User: My target is the ribosome-associated translation inhibitor RaiA from Emticicia: MNINIQTPQFTASERLTNFVRDKINQLTAHQSNIIGVKVVLRTGAKHDLSNQWCEIIVTLPAENKFIKKHSLSFEESIVRAIASMERKLKRKQVHFFDTYKI

My starting antibody Fv, numbered sequentially along each chain: VH: QVQLQQSGAELARPGASVKLSCKASGYTFTDYPLSWVKQRTGQGLEWIGENDIKDGPIYHNEKFRGKATLTADKSSSTAYVQLSSLTSEDSAVYFCARFLTYNDGAYWGQGTLVTVSA VL: DVLMTQTPLSLPVSLGDQASISCRSSQSLQDSRGDTWLEWYLQKPGQSPKLLIYKASNRYSGVPDRFSGSGSGTDFTLKISRVEAEDLGVYYCFQDLQWPLTFGGGTKLEIK

Predicted starting complex, target first:
Amino acid sequence: MNINIQTPQFTASERLTNFVRDKINQLTAHQSNIIGVKVVLRTGAKHDLSNQWCEIIVTLPAENKFIKKHSLSFEESIVRAIASMERKLKRKQVHFFDTYKI
Amino acid sequence: QVQLQQSGAELARPGASVKLSCKASGYTFTDYPLSWVKQRTGQGLEWIGENDIKDGPIYHNEKFRGKATLTADKSSSTAYVQLSSLTSEDSAVYFCARFLTYNDGAYWGQGTLVTVSA
Amino acid sequence: DVLMTQTPLSLPVSLGDQASISCRSSQSLQDSRGDTWLEWYLQKPGQSPKLLIYKASNRYSGVPDRFSGSGSGTDFTLKISRVEAEDLGVYYCFQDLQWPLTFGGGTKLEIK
Repeated sequence: MNINIQTPQFTASERLTNFVRDKINQLTAHQSNIIGVKVVLRTGAKHDLSNQWCEIIVTLPAENKFIKKHSLSFEESIVRAIASMERKLKRKQVHFFDTYKI
Repeated sequence: QVQLQQSGAELARPGASVKLSCKASGYTFTDYPLSWVKQRTGQGLEWIGENDIKDGPIYHNEKFRGKATLTADKSSSTAYVQLSSLTSEDSAVYFCARFLTYNDGAYWGQGTLVTVSA
Repeated sequence: DVLMTQTPLSLPVSLGDQASISCRSSQSLQDSRGDTWLEWYLQKPGQSPKLLIYKASNRYSGVPDRFSGSGSGTDFTLKISRVEAEDLGVYYCFQDLQWPLTFGGGTKLEIK
């Protein structure tokens, strides 16, 4: 299983990187069909509240699943994105436009 | 009084590395991010990146990713920028700056001249 | 990246003249709270930049009242009502909102 963590605007601390890896491992622990997981951490506008974004792409044999969340901290955004992705992976036949409007 | 005191001028050869310092005083070092700004002789200002200092990220201008490495030593209240694989394009004055916040002022160091010559 | 375009590049004046410098950003500089993160700096030869105007229109502490900033969104103007010799140098606009942070190209205020 391929894991890719990207921070295009910044360098993440080792603690933050390890936090992401731990959460990906939790996400994938019971999901044997996952080919790869890509996590992108981004910051929105410097002075906006809740500007720390987490995007997750899970690669499956027939499709990809996508989630994007934001919060006051990367850690909270990661937790929210992982929880949302867990729900998507358990759902059957989800239309791919439905989840990113939130 | 808030002060950002930068290290002295550097003379280096192409391919070398230099590490510039910015010592902060008069405020709690970990409460404010510090940025680095490049200015070539007779040219404009370019933002290099910003170190959160506390536990946050180090932000990069993509142009300088791989060229400039931002670090800090919390115990000495000193921020650093290391410039690697120097070329003549890196000859410039380098400033450290604490940019304005909602309730606190903006401060700049005096600048450090880096000269890269064969 | 947010492009910051200043005009003019060079502004020759006589002492006592009014001066006006324009800065245009390629994106809005307004945050979600309604604050505009546009600043004006003056850099004199051999010195570090000094903050003049913050949040588009507020004079920084110690800045003479002949300096005024205006504008919103993407169009900003710095005005000097009566140029003095100490005002000569290069003026930069700066946006402190969108990553990467960016400066305008500069406007040199000089005696004609």

How does it sit?

Advisor: It spans two target loops. At the first, heavy-chain I58 and H60 pair backbones with target T11 and Q9, while P57 and Y59 rest against target F10. At the second, target K46 forms salt bridges with heavy-chain E50 and light-chain D96, and light-chain W37 lies against target H47. All structures and binding effects here are model predictions, so experiments could differ.

User: With that as the template, what happens to binding with heavy-chain P to Y at position 57 and light-chain W to K at position 37?

Advisor: It likely drops sharply. Heavy-chain P57 touches target F10 and light-chain W37 covers target H47, but the variant has no reliable pose. Tyrosine may crowd the first site, or lysine may poorly replace the broad ring at the second.

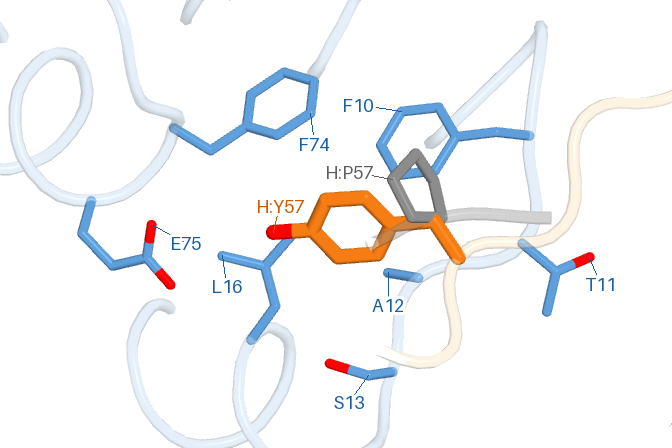
Heavy-chain P to Y at position 57 near target F10, with old side chains gray, new ones orange and target residues blue. The close-ups each come from a single predicted structure, whose polar contacts are dashed; a bond that most other predictions lack is treated as absent in the text.

User: Would heavy-chain P to D at position 57 and I to V at position 58 give me a better binder?

Advisor: No, a predicted equivalent, so the template stays. Heavy-chain D57 still touches target F10 and adds a hydrogen bond to the target S13 backbone. V58 keeps the pairing with target T11, which uses only backbone atoms.

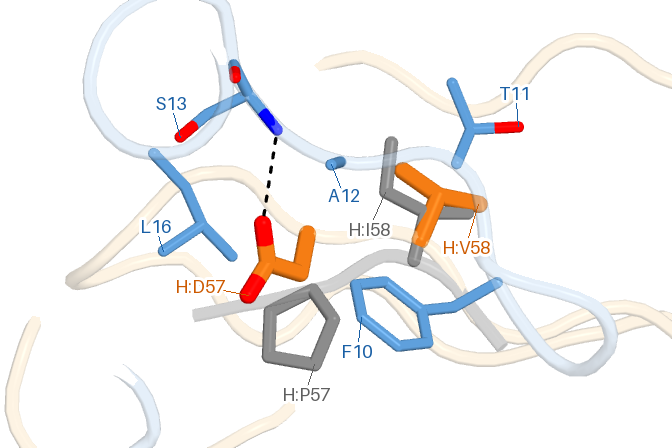
Heavy-chain D57 and V58 beside target F10, T11 and S13.

User: Any penalty from heavy-chain P to Y at position 57 and Y to R at position 59, plus light-chain W to V at position 99?

Advisor: Yes, a large predicted penalty. No dependable pose emerges. The substitutions remove heavy-chain Y59 from target F10 and T43, and light-chain W99 from target T43 and K46. Losing both rings plausibly strips away too much packing, though Y57 may contribute.

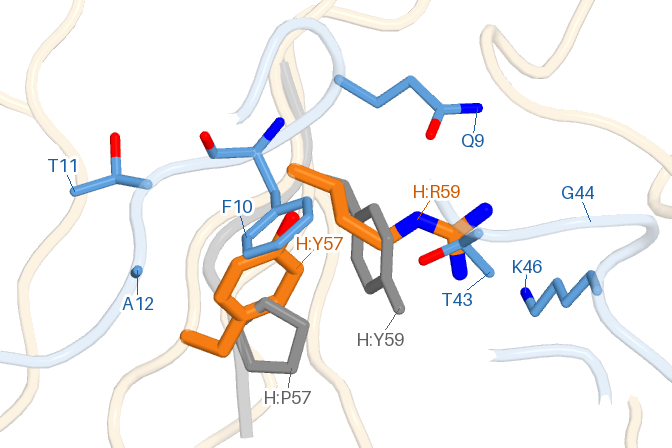
Heavy-chain R59 and Y57 overlaid on the template's pose, near target F10 and T43.

User: Are heavy-chain Y to H at position 59 and light-chain D to G at position 96 likely to be harmful?

Advisor: Yes, likely very harmful. The placement becomes uncertain. Glycine cannot make light-chain D96's salt bridge with target K46, and histidine offers target F10 a smaller, more polar ring. Either could be responsible.

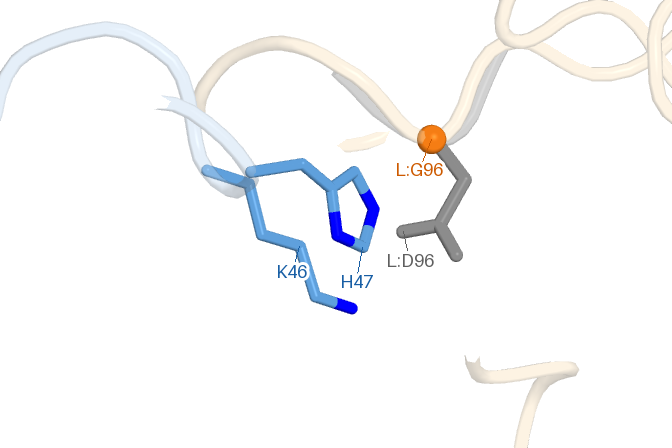
Light-chain G96 overlaid on the template's pose, near target K46 and H47.

User: Up, down or flat: heavy-chain Y to R at position 102 with light-chain W to Y at position 99?

Advisor: Up, by a large predicted margin, and this becomes the template. Heavy-chain Y102 only grazes target H47, whereas R102 hydrogen-bonds to its backbone. Light-chain Y99 keeps tryptophan's packing on target T43 and K46 and adds Q9, which heavy-chain Y59 now also reaches. The smaller ring may fit better, but the substitutions' shares cannot be separated.

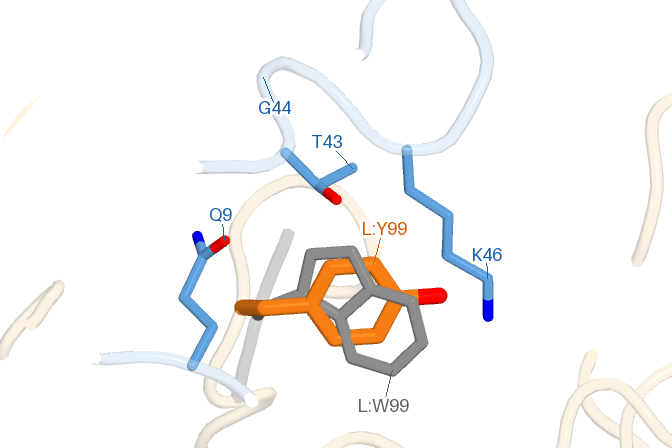
Light-chain W to Y at position 99, among target Q9, T43 and K46.

User: Would it hold more firmly with heavy-chain Y to F at position 59 and light-chain Y to R at position 99?

Advisor: No, less firmly, by prediction. Heavy-chain F59 keeps the packing but lacks the hydroxyl that, in this template, hydrogen-bonds to target T43. Light-chain R99 loses target Q9 and T43, and puts positive charge beside target K46.

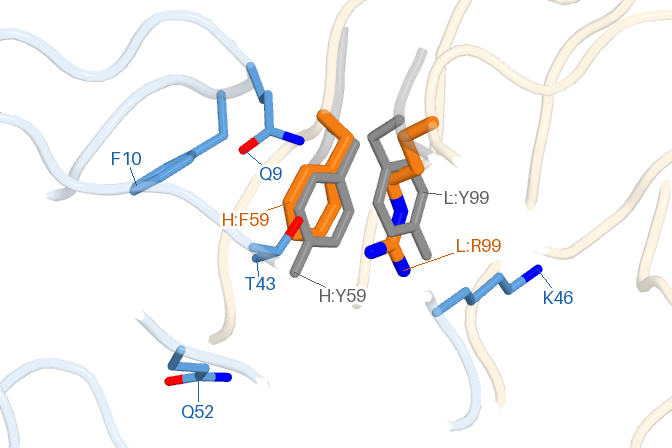
Heavy-chain F59 and light-chain R99 near target Q9, T43 and K46.

User: What happens with heavy-chain F to Y at position 99 and light-chain Y to S at position 99?

Advisor: Binding likely falls steeply. The model cannot settle on a pose. Heavy-chain F99 has no consistent target contact, whereas light-chain Y99 lies against target Q9, T43 and K46, so the tiny serine is the likelier cause.

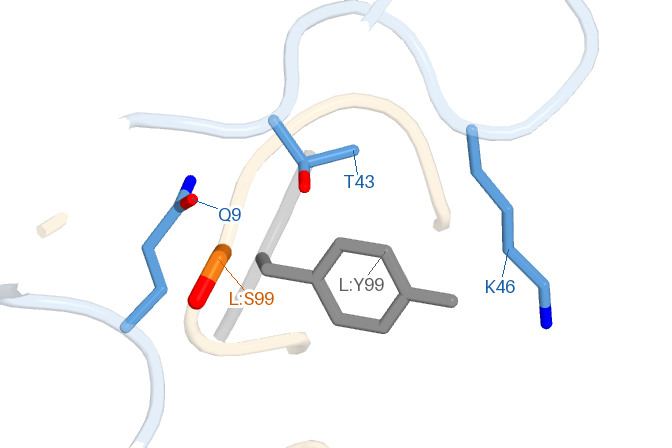
Light-chain S99 overlaid on the template's pose, near target Q9, T43 and K46.

User: Would light-chain W to R at position 37 and D to L at position 96 make a better binder?

Advisor: No, a much worse one is predicted. There is no trustworthy pose once the ring against target H47 and an acid against target K46 are both gone. The added positive charge may also suit this lysine-bearing loop poorly.

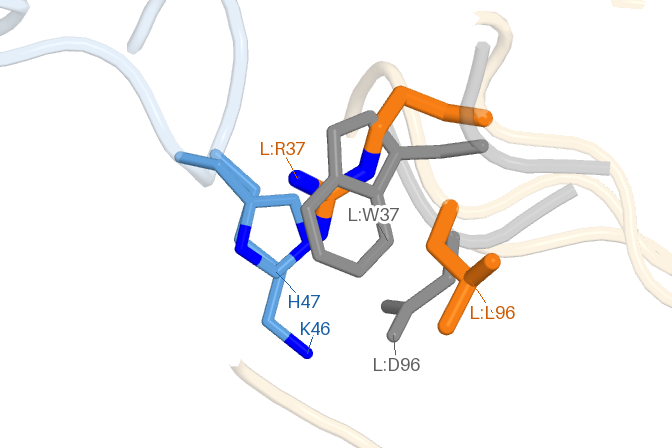
Light-chain L96 and R37 overlaid on the template's pose, near target K46 and H47.

User: Any penalty from light-chain L to R at position 97 and Y to F at position 99?

Advisor: Yes, a predicted penalty. Light-chain R97 preserves leucine's packing on target A45 and backbone bond with K46. F99 gains a backbone bond to target Q9 but loses T43. That loss, or the extra positive charge, may explain it.

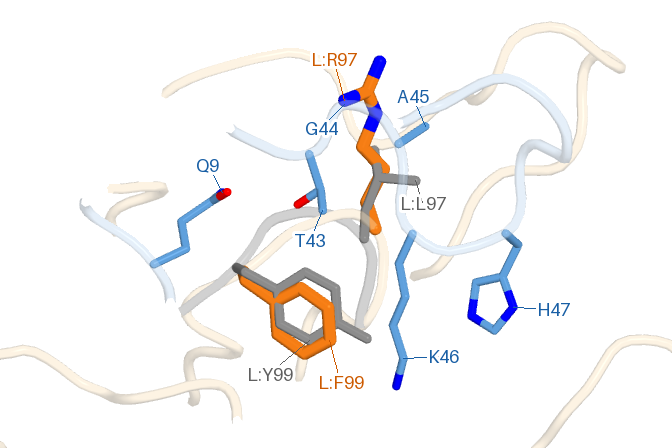
Light-chain F99 and R97 near target T43, A45 and K46.

User: Are heavy-chain L to Y at position 100 and R to Q at position 102, with light-chain D to H at position 31, likely harmful?

Advisor: Yes, likely harmful. Light-chain H31 replaces an acid awkwardly close to target D48, and packs and hydrogen-bonds with target H47 and D48. However, light-chain S32 loses its backbone bond to D48, and both heavy-chain positions lose touch with H47. The contacts alone don't explain the balance.

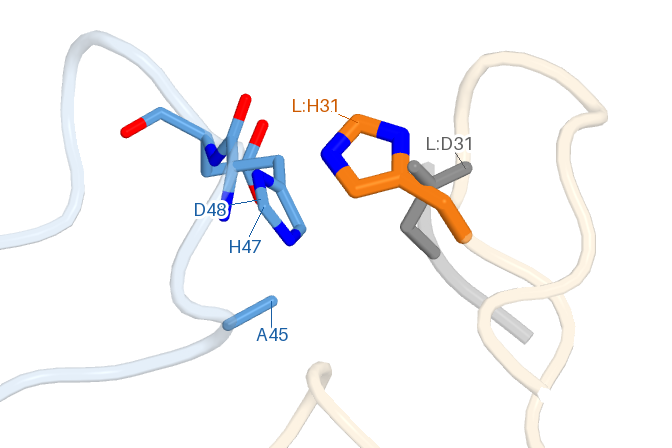
Light-chain D to H at position 31, beside target H47 and D48.

User: Up, down or flat: heavy-chain P to L at position 57 with light-chain L to A at position 97?

Advisor: Up, in the prediction, making this the template. Where proline touches only target F10, heavy-chain L57 also reaches A12 and F74, a hydrophobic patch that suits leucine. Light-chain A97 gives up target A45 but keeps its backbone bond with K46. The wider heavy-chain packing probably helps, though it isn't tested alone.

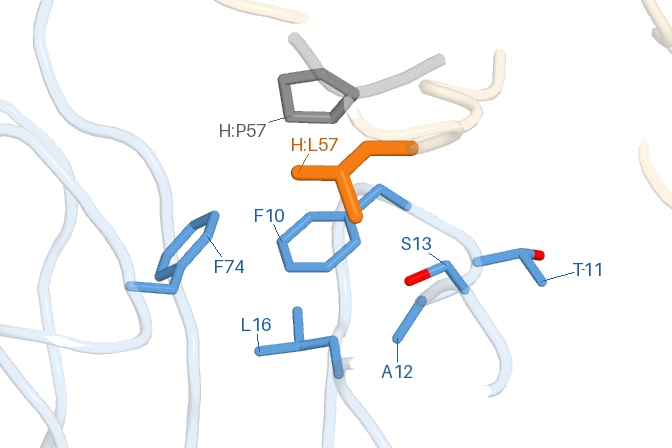
Heavy-chain P to L at position 57, near target F10, A12 and F74.

User: Would it hold more firmly with heavy-chain Y to I at position 59, plus light-chain A to V at position 97 and Y to F at position 99?

Advisor: No, far less firmly, the model suggests. Heavy-chain I59 merely brushes target Q9, F10 and T43, and neighboring I58 loses its pairing with target T11. Light-chain V97 keeps its backbone bond, but F99 again loses target T43. Both tyrosines' hold on that threonine is gone.

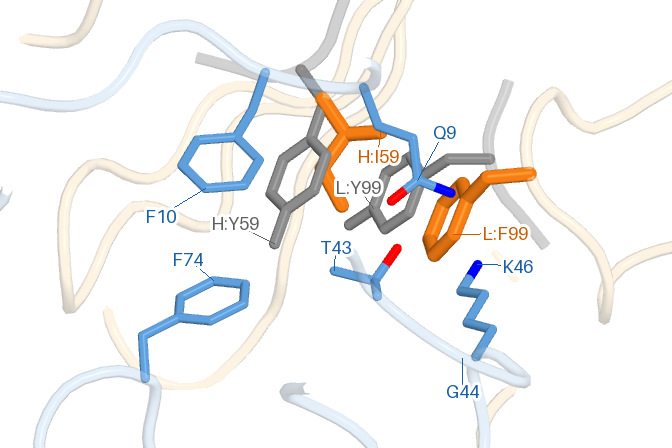
Heavy-chain I59 and light-chain F99 near target F10, T43 and K46.

User: What happens with heavy-chain R to G at position 102, plus light-chain D to N at position 96 and A to V at position 97?

Advisor: Binding likely stays put, as does the template. Heavy-chain G102 loses the bond to target H47. Light-chain N96 keeps its backbone bond to H47 and hydrogen-bonds to target K46, while V97 adds packing on target A45. These gains may offset the loss, or R102 may matter little.

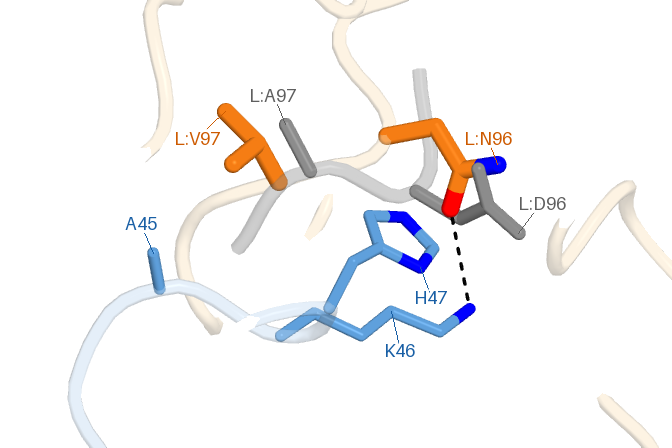
Light-chain V97 and N96 beside target A45, K46 and H47.

User: Would heavy-chain P to K at position 33, with light-chain S to A at position 32 and R to I at position 33, give a better binder?

Advisor: Yes, a predicted better binder, and the new template. Heavy-chain K33 only skims target K46. Light-chain A32 loses serine's side-chain bond to target D48 but keeps the backbone one, and I33 gives up arginine's contact with target L49. Light-chain D96 regains packing on K46, but the contacts don't clearly explain the improvement.

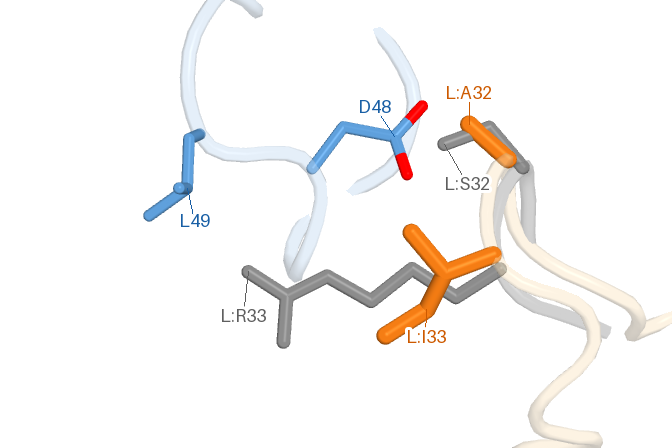
Light-chain A32 and I33 near target D48 and L49.

User: Any penalty from heavy-chain D to S at position 55, Y to L at position 59 and R to N at position 102?

Advisor: Yes, a heavy predicted penalty. S55 loses a faint contact with target S13, and N102 the bond to target H47. L59 still packs but cannot hydrogen-bond to target T43, and heavy-chain I58 and H60 lose bonds to target T11. As with isoleucine, replacing the ring may unsettle the adjacent pairing.

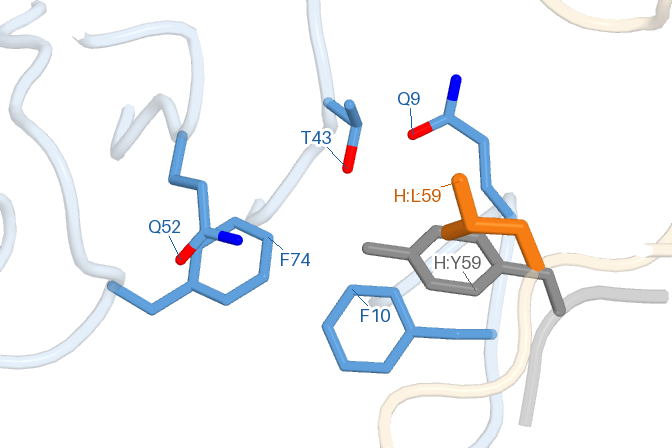
Heavy-chain Y to L at position 59, near target Q9, F10 and T43.

User: Are heavy-chain I to N at position 58 and light-chain Y to L at position 99 likely harmful?

Advisor: Yes, likely severely. No convincing pose remains. Heavy-chain I58 meets target T11 through its backbone, which asparagine could also do, so suspicion falls more on removing the light-chain ring from target T43 and K46.

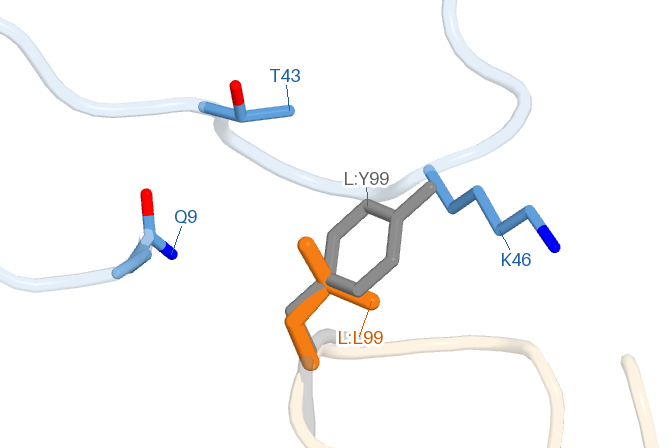
Light-chain L99 overlaid on the template's pose, near target T43 and K46.

User: Up, down or flat: heavy-chain K to R at position 33 with light-chain D to T at position 96?

Advisor: Down, steeply, in the prediction. The pose becomes unreliable. Heavy-chain K33 hardly meets the target, whereas light-chain D96 salt-bridges target K46 and hydrogen-bonds to H47. Threonine probably cannot reach K46 as aspartate or asparagine does, though arginine could also interfere.

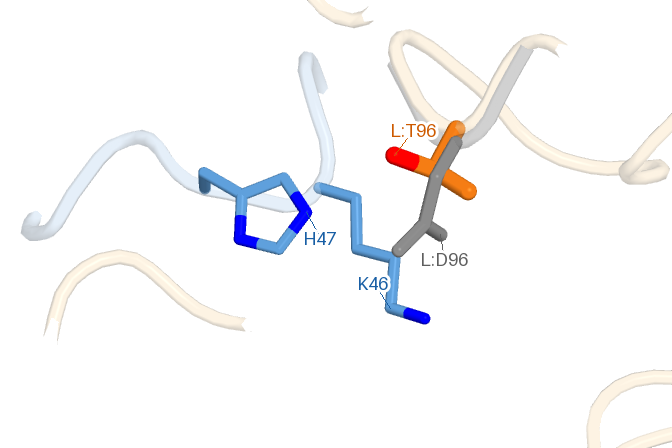
Light-chain T96 overlaid on the template's pose, near target K46 and H47.

User: Which design is best overall?

Advisor: The current template, with a confidently modelled interface and much better predicted binding than the start. It carries heavy-chain K33, L57 and R102, and light-chain A32, I33, A97 and Y99.

Its sequence: VH: QVQLQQSGAELARPGASVKLSCKASGYTFTDYKLSWVKQRTGQGLEWIGENDIKDGLIYHNEKFRGKATLTADKSSSTAYVQLSSLTSEDSAVYFCARFLTRNDGAYWGQGTLVTVSA VL: DVLMTQTPLSLPVSLGDQASISCRSSQSLQDAIGDTWLEWYLQKPGQSPKLLIYKASNRYSGVPDRFSGSGSGTDFTLKISRVEAEDLGVYYCFQDAQYPLTFGGGTKLEIK

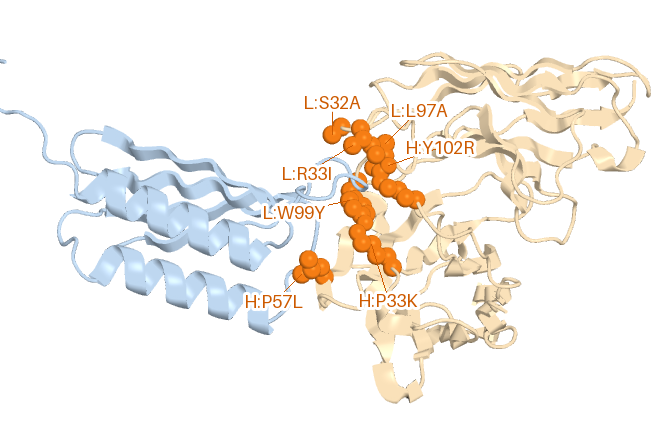
The final complex, target pale blue and binder pale orange, with side chains that differ from the start as orange spheres.

User: What does this target want from a binder?

Advisor: The substitutions come in groups, so single-position preferences are inferences. Around target Q9, F10 and T43, the predictions favor tyrosine at both heavy-chain 59, where it packs and hydrogen-bonds, and light-chain 99. They favor leucine at heavy-chain 57 for the target F10, A12 and F74 patch, with heavy-chain 58 and 60 pairing backbones with the target.

Around target K46 and H47, the favored designs keep acidic heavy-chain E50, aromatic light-chain W37, and aspartate at light-chain 96, where asparagine also seems tolerated. Light-chain 97 works mainly through its backbone and can be small. Heavy-chain R102 adds a hydrogen bond but appears replaceable.

The predictions disfavor designs that replace either favored tyrosine, even with phenylalanine, or that carry tyrosine at heavy-chain 57, a basic residue at light-chain 37, or glycine, leucine or threonine at light-chain 96.